Mutating an antibody Fv against a DUF559 domain-containing protein

The target is a DUF559 domain-containing protein from Hyphomonadaceae, or possibly one domain of it: MTRRPDIHLARNLRQDMNAPEHVAWKALRGLRKYGFPVRRQHPIGGYVADFVVMSAQLVIEIDGSVHGSDGARQADAERQAYLESQGWEVLRIAAGDAMSGDYVFSLVSGKLGL

The starting Fv, numbered sequentially along each chain: VH: QVQLVQSGAEVKKPGSSVKVSCKASGGTSRNYRISWVRQAPGQGLEWMGWILLNGGFTNYAQKFQGRVIITADESSNTAYMELNSLKSEDTAVYYCAKEVLLLVVSGGSPSWSRVFIWGQGTMVTVSS VL: DIVLTQTPLSLPVSLGDQASISCRSSQSLLSSSGGSDLHWYLQKPGQSPKLLIYKVSNRFSGVPDRFSGSGSGTDFTLKISRVEAEDLGVYFCSQTFSLGRATFGAGTKLELK

All structures and binding effects described here are predicted by computation, and none is an experimental finding.

Round 1 combines heavy-chain L101F with light-chain D37Y and scores below the starting design. Originally, Leu101 in CDR-H3 grazes the target's Glu84, Ser85 and Gly87, while Asp37 in CDR-L1 sits near the like charge of target Glu89. Tyrosine would remove that repulsion, but the variant cannot be placed reliably, so its contacts are unknown.

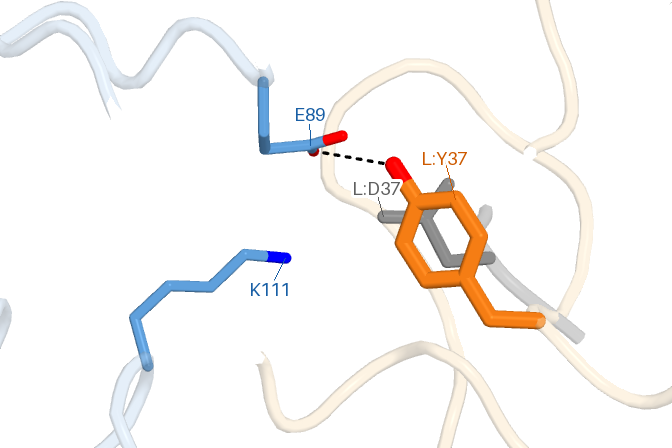
Light-chain D37Y, old side chain gray and new orange, with target Glu89 and Lys111 in blue. Only one of the repeated predictions is pictured each time, with dashes for its possible hydrogen bonds; the description keeps to bonds found in a majority of the models.

Round 2 tries heavy-chain L101F/P110K, and predicted binding is much weaker. Pro110, also in CDR-H3, only brushes target Ala81. The pair adds bulk and charge to the loop while removing a backbone constraint, and no dependable pose shows which change matters.

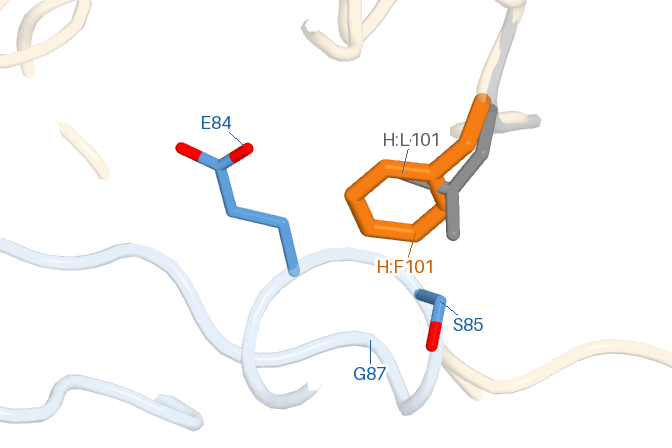
Heavy-chain L101F overlaid on the earlier pose, with target Glu84, Ser85 and Gly87.

In round 3, light-chain S32A/L99F is predicted to be very harmful. Ser32 in CDR-L1 hydrogen-bonds to the target backbone at Val90 and Arg92, and Leu99 in CDR-L3 rests against target Leu58 and Glu89. Alanine lacks the hydroxyl and phenylalanine may be too large, though the new arrangement is uncertain.

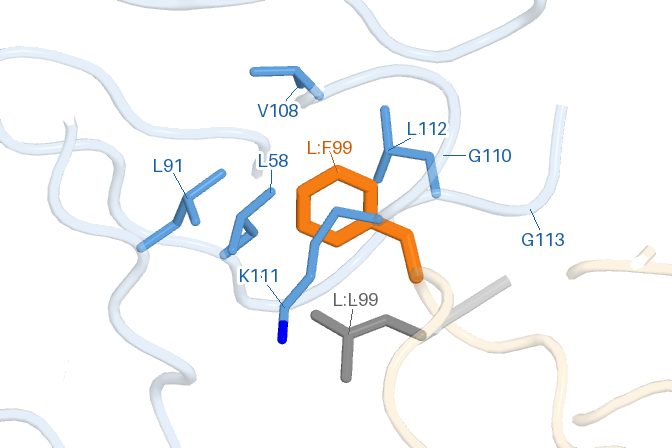
Light-chain L99F overlaid on the earlier pose, with target residues including Leu58 and Lys111.

Heavy-chain L52Y/L101T, in round 4, scores far below the start. Leu52 in CDR-H2 lies against target Ser55. Both mutations replace leucine with a more polar side chain of different shape, which might disturb packing, but no trustworthy complex emerges.

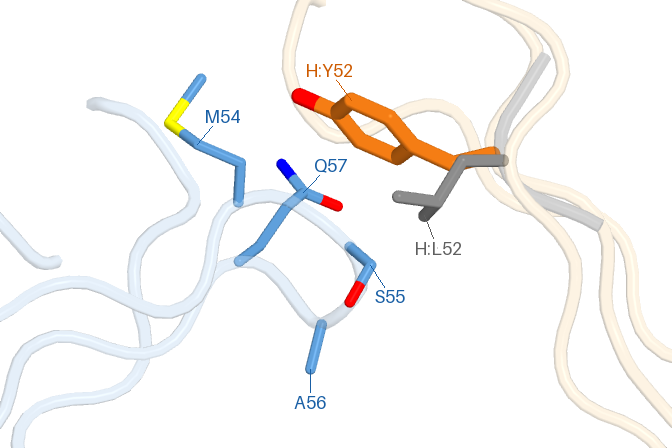
Heavy-chain L52Y overlaid on the earlier pose, with target Met54 through Gln57.

With heavy-chain L101D and light-chain L99I in round 5, the modelled interaction gets weaker. Isoleucine keeps position 99 hydrophobic, whereas aspartate could bring a negative charge near target Glu84. Without a settled pose, that repulsion remains a conjecture.

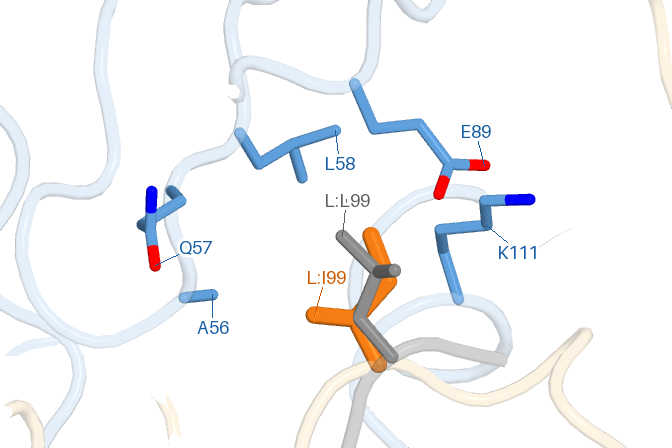
Light-chain L99I with target Ala56, Gln57, Leu58, Glu89 and Lys111.

Round 6 pairs heavy-chain R30L with light-chain S32Y and is expected to hurt. Arg30 in CDR-H1 hydrogen-bonds to target Gln86 and, through its backbone, to Gln57. Leucine's side chain cannot form such bonds, and tyrosine may not fit where Ser32 meets the target strand. The variant's own contacts are unresolved.

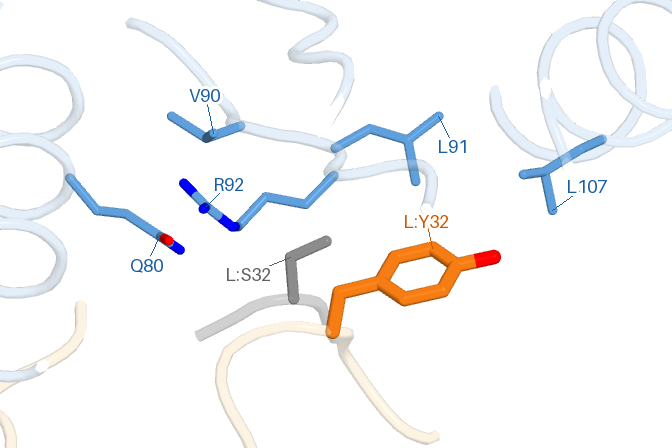
Light-chain S32Y with target residues including Val90 and Arg92.

Heavy-chain Y32N/R114K, in round 7, is predicted to be harmless but brings no gain. Position 32 in CDR-H1 skims target Gln57 either way. In CDR-H3, Lys114 keeps arginine's hydrogen bond to the target's Gly87 backbone but loses its packing and salt bridge with Glu89. Light-chain Leu99 and Arg101 gain packing against target Lys111 and Gly113, respectively, while light-chain Gly100 loses its backbone bond to target Leu112. The salt bridge appears dispensable, or its loss is offset.

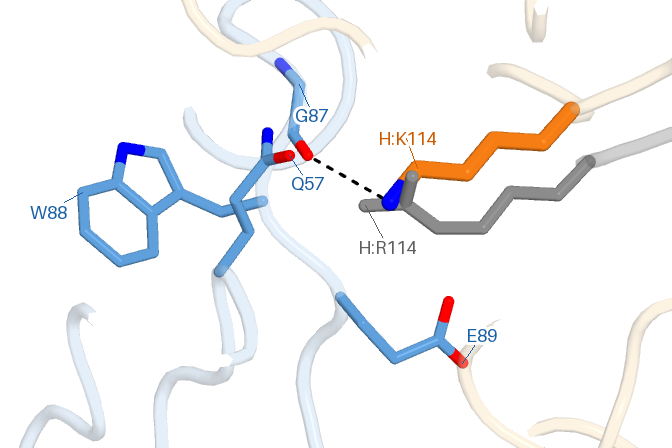
Heavy-chain R114K with target Gln57, Gly87, Trp88 and Glu89.

Round 8 introduces heavy-chain S111T and light-chain F97M, and predicted binding is weaker. Ser111 in CDR-H3 hardly reaches target Glu84, but Phe97 in CDR-L3 lies against target Lys111 and bonds to it through the backbone. A ring may support lysine better than flexible methionine does, although no reliable structure confirms this.

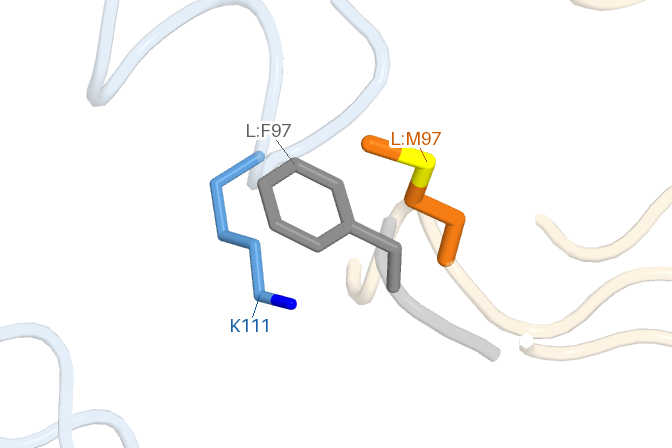
Light-chain F97M with target Lys111.

In round 9, heavy-chain R30K/F57H scores about level with the start, which remains the current lead. Lys30 retains the contacts with target Gln86 but loses the backbone bond to Gln57, and His57 in CDR-H2 meets target Ser55 as phenylalanine did. The light-chain contacts shift as in round 7. Preserving the charge and the flat ring seems sufficient here.

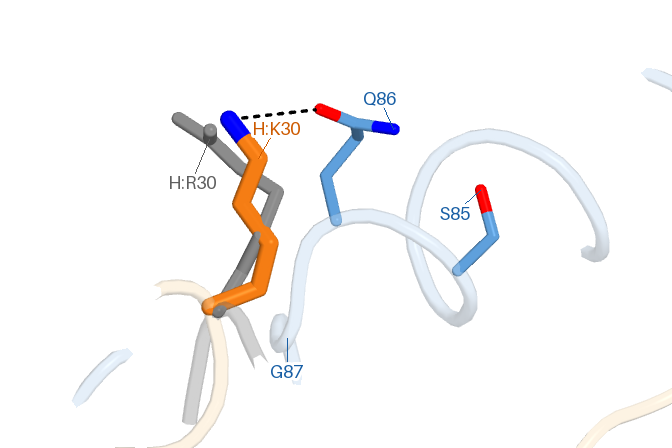
Heavy-chain R30K with target Ser85, Gln86 and Gly87.

Round 10 combines heavy-chain P110K with light-chain F97Y and scores above the start, becoming the current lead. Lys110, like proline, only grazes target Ala81, and Tyr97 keeps the same packing and backbone bond with target Lys111. These contacts do not explain the gain.

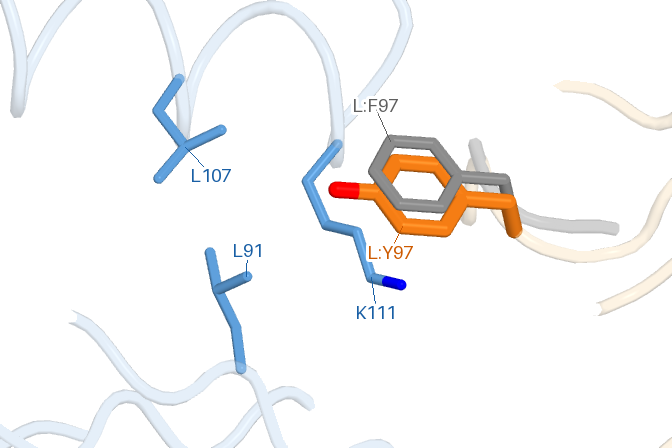
Light-chain F97Y with target Leu91, Leu107 and Lys111.

Adding heavy-chain L101F and light-chain G34S in round 11 makes the modelled interaction much weaker. In the current lead, Leu101 rests against target Ser85, while Gly34 in CDR-L1 has no persistent target contact. The variant's placement is uncertain, but all three pairs containing L101F have lost ground, suggesting that the ring fits poorly.

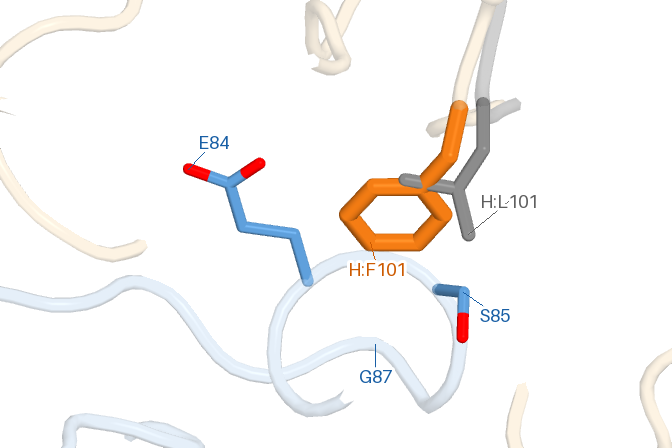
Heavy-chain L101F superimposed on the earlier pose, with target Glu84, Ser85 and Gly87.

Round 12, heavy-chain W112Y with light-chain S98R, is expected to hurt greatly. Trp112 in CDR-H3 covers Glu84 and Ser85 on a target helix and bonds to Glu84 through its backbone. Ser98 in CDR-L3 now only skirts target Gly110 through Gly113. A smaller ring could lose surface contact and arginine could repel target Lys111, but the pose is too doubtful to tell.

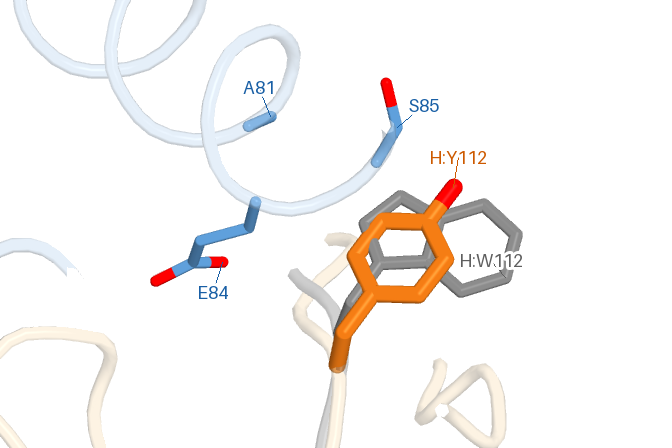
Heavy-chain W112Y with target Ala81, Glu84 and Ser85.

With light-chain D37Y/S98V in round 13, predicted binding is stronger, and both mutations are kept. Tyr37 replaces the like-charge encounter at target Glu89 with a hydrogen bond and packing, while Val98 stays peripheral. Light-chain Leu99 gains packing against target Lys111, and light-chain Arg101 bonds to the target's Gly113 backbone, although light-chain Gly100 loses its bond to target Leu112. Relief of repulsion plausibly contributes, but D37Y is never tested alone and was part of the losing pair in round 1.

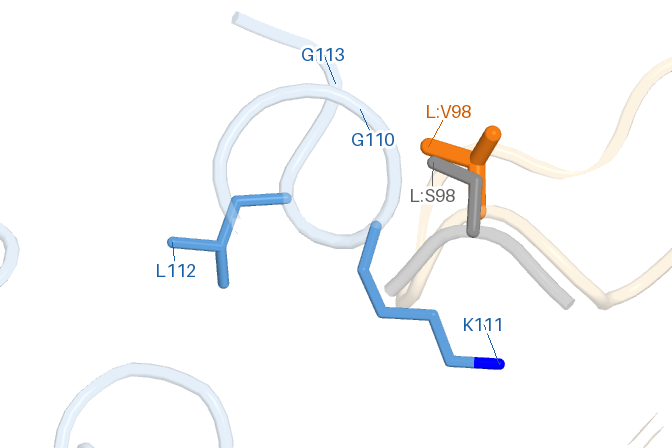
Light-chain S98V with target Gly110 through Gly113.

Light-chain Y37H/Y97R, in round 14, scores far below the current lead. Histidine may fall short of the bond Tyr37 makes to target Glu89, and arginine would put a positive charge where Tyr97 meets target Lys111. Both are inferences, as no credible pose results.

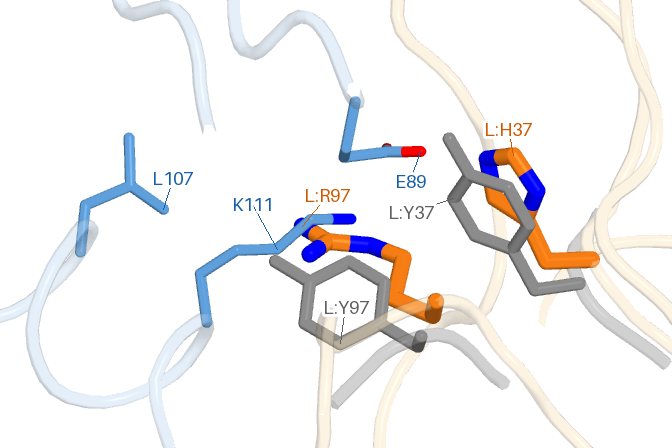
Light-chain Y37H/Y97R overlaid on the earlier pose, with target Glu89, Leu107 and Lys111.

Round 15 brings heavy-chain R30G and light-chain R101D, a pair predicted to be very harmful. Glycine removes the side chain lying against target Gln86, and aspartate cannot donate the hydrogen bond that Arg101 in CDR-L3 offers the target's Gly113 backbone. Either loss could matter, and the new geometry is undetermined.

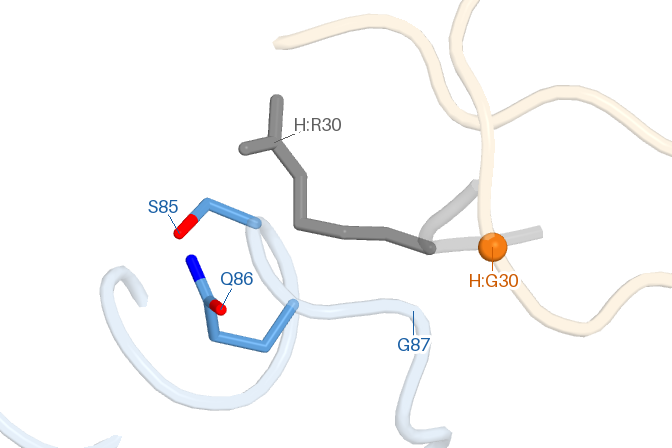
Heavy-chain R30G overlaid on the earlier pose, with target Ser85, Gln86 and Gly87.

In round 16, heavy-chain F116D with light-chain L99I is predicted to be helpful and gives a new lead. Position 116 in CDR-H3 has no lasting target contact before or after. Ile99 keeps the packing against target Leu58 and Glu89 and the backbone bond to Lys111, but trades packing against Lys111 for Ala56. Its branching may suit this surface, which would implicate L101D in round 5, though an indirect effect of Asp116 is also possible.

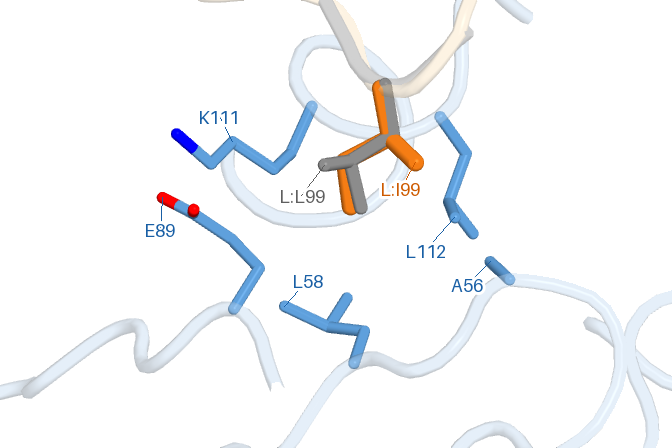
Light-chain L99I with target Ala56, Leu58, Glu89, Lys111 and Leu112.

Round 17 restores two starting residues with light-chain Y97F/I99L, and the modelled interaction gets weaker. Phe97 keeps tyrosine's contacts, while Leu99 loses the packing against target Ala56. The decline comes despite hydrogen bonds regained from heavy-chain Arg30 to target Gln86 and from light-chain Ser32 to the target's Val90 backbone. At least one of Tyr97 and Ile99 therefore seems to contribute.

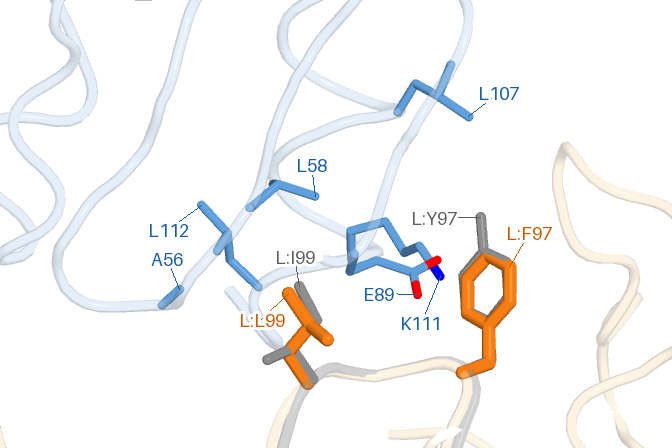
Light-chain Y97F/I99L with target residues including Ala56, Leu58 and Lys111.

The best design is that of round 16, which scores far above the start and carries heavy-chain P110K/F116D and light-chain D37Y/F97Y/S98V/L99I: VH: QVQLVQSGAEVKKPGSSVKVSCKASGGTSRNYRISWVRQAPGQGLEWMGWILLNGGFTNYAQKFQGRVIITADESSNTAYMELNSLKSEDTAVYYCAKEVLLLVVSGGSKSWSRVDIWGQGTMVTVSS VL: DIVLTQTPLSLPVSLGDQASISCRSSQSLLSSSGGSYLHWYLQKPGQSPKLLIYKVSNRFSGVPDRFSGSGSGTDFTLKISRVEAEDLGVYFCSQTYVIGRATFGAGTKLELK

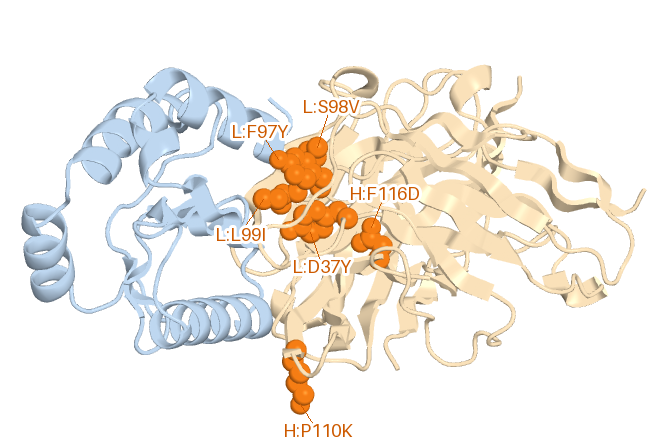
The final complex, target pale blue and binder pale orange, with mutated side chains as orange spheres.

Against this target, the predictions favor a light chain with a neutral hydrogen-bonding ring, Tyr37, beside target Glu89, an aromatic Tyr97 against target Lys111, and a branched aliphatic Ile99 across target Ala56, Leu58 and Glu89. Small polar light-chain Ser32 and Ser33 bond to the target's Arg92 backbone and Glu84, respectively, and light-chain Arg101 reaches the target's Gly113 backbone. In the heavy chain, they favor keeping the broad ring of Trp112 and the aliphatic Leu101 at the target helix around Ser85, a long basic residue at position 30, leucine at 52 and a ring at 57. Heavy-chain Arg33, never varied, bonds to the target's Ala56 backbone.

The predictions disfavor phenylalanine, threonine or aspartate at heavy-chain 101 and, in the light chain, alanine or tyrosine at 32, nonaromatic residues at 97, arginine at 98, phenylalanine at 99 and aspartate at 101. Because every mutation was tried with a partner, each of these single-position preferences is an inference.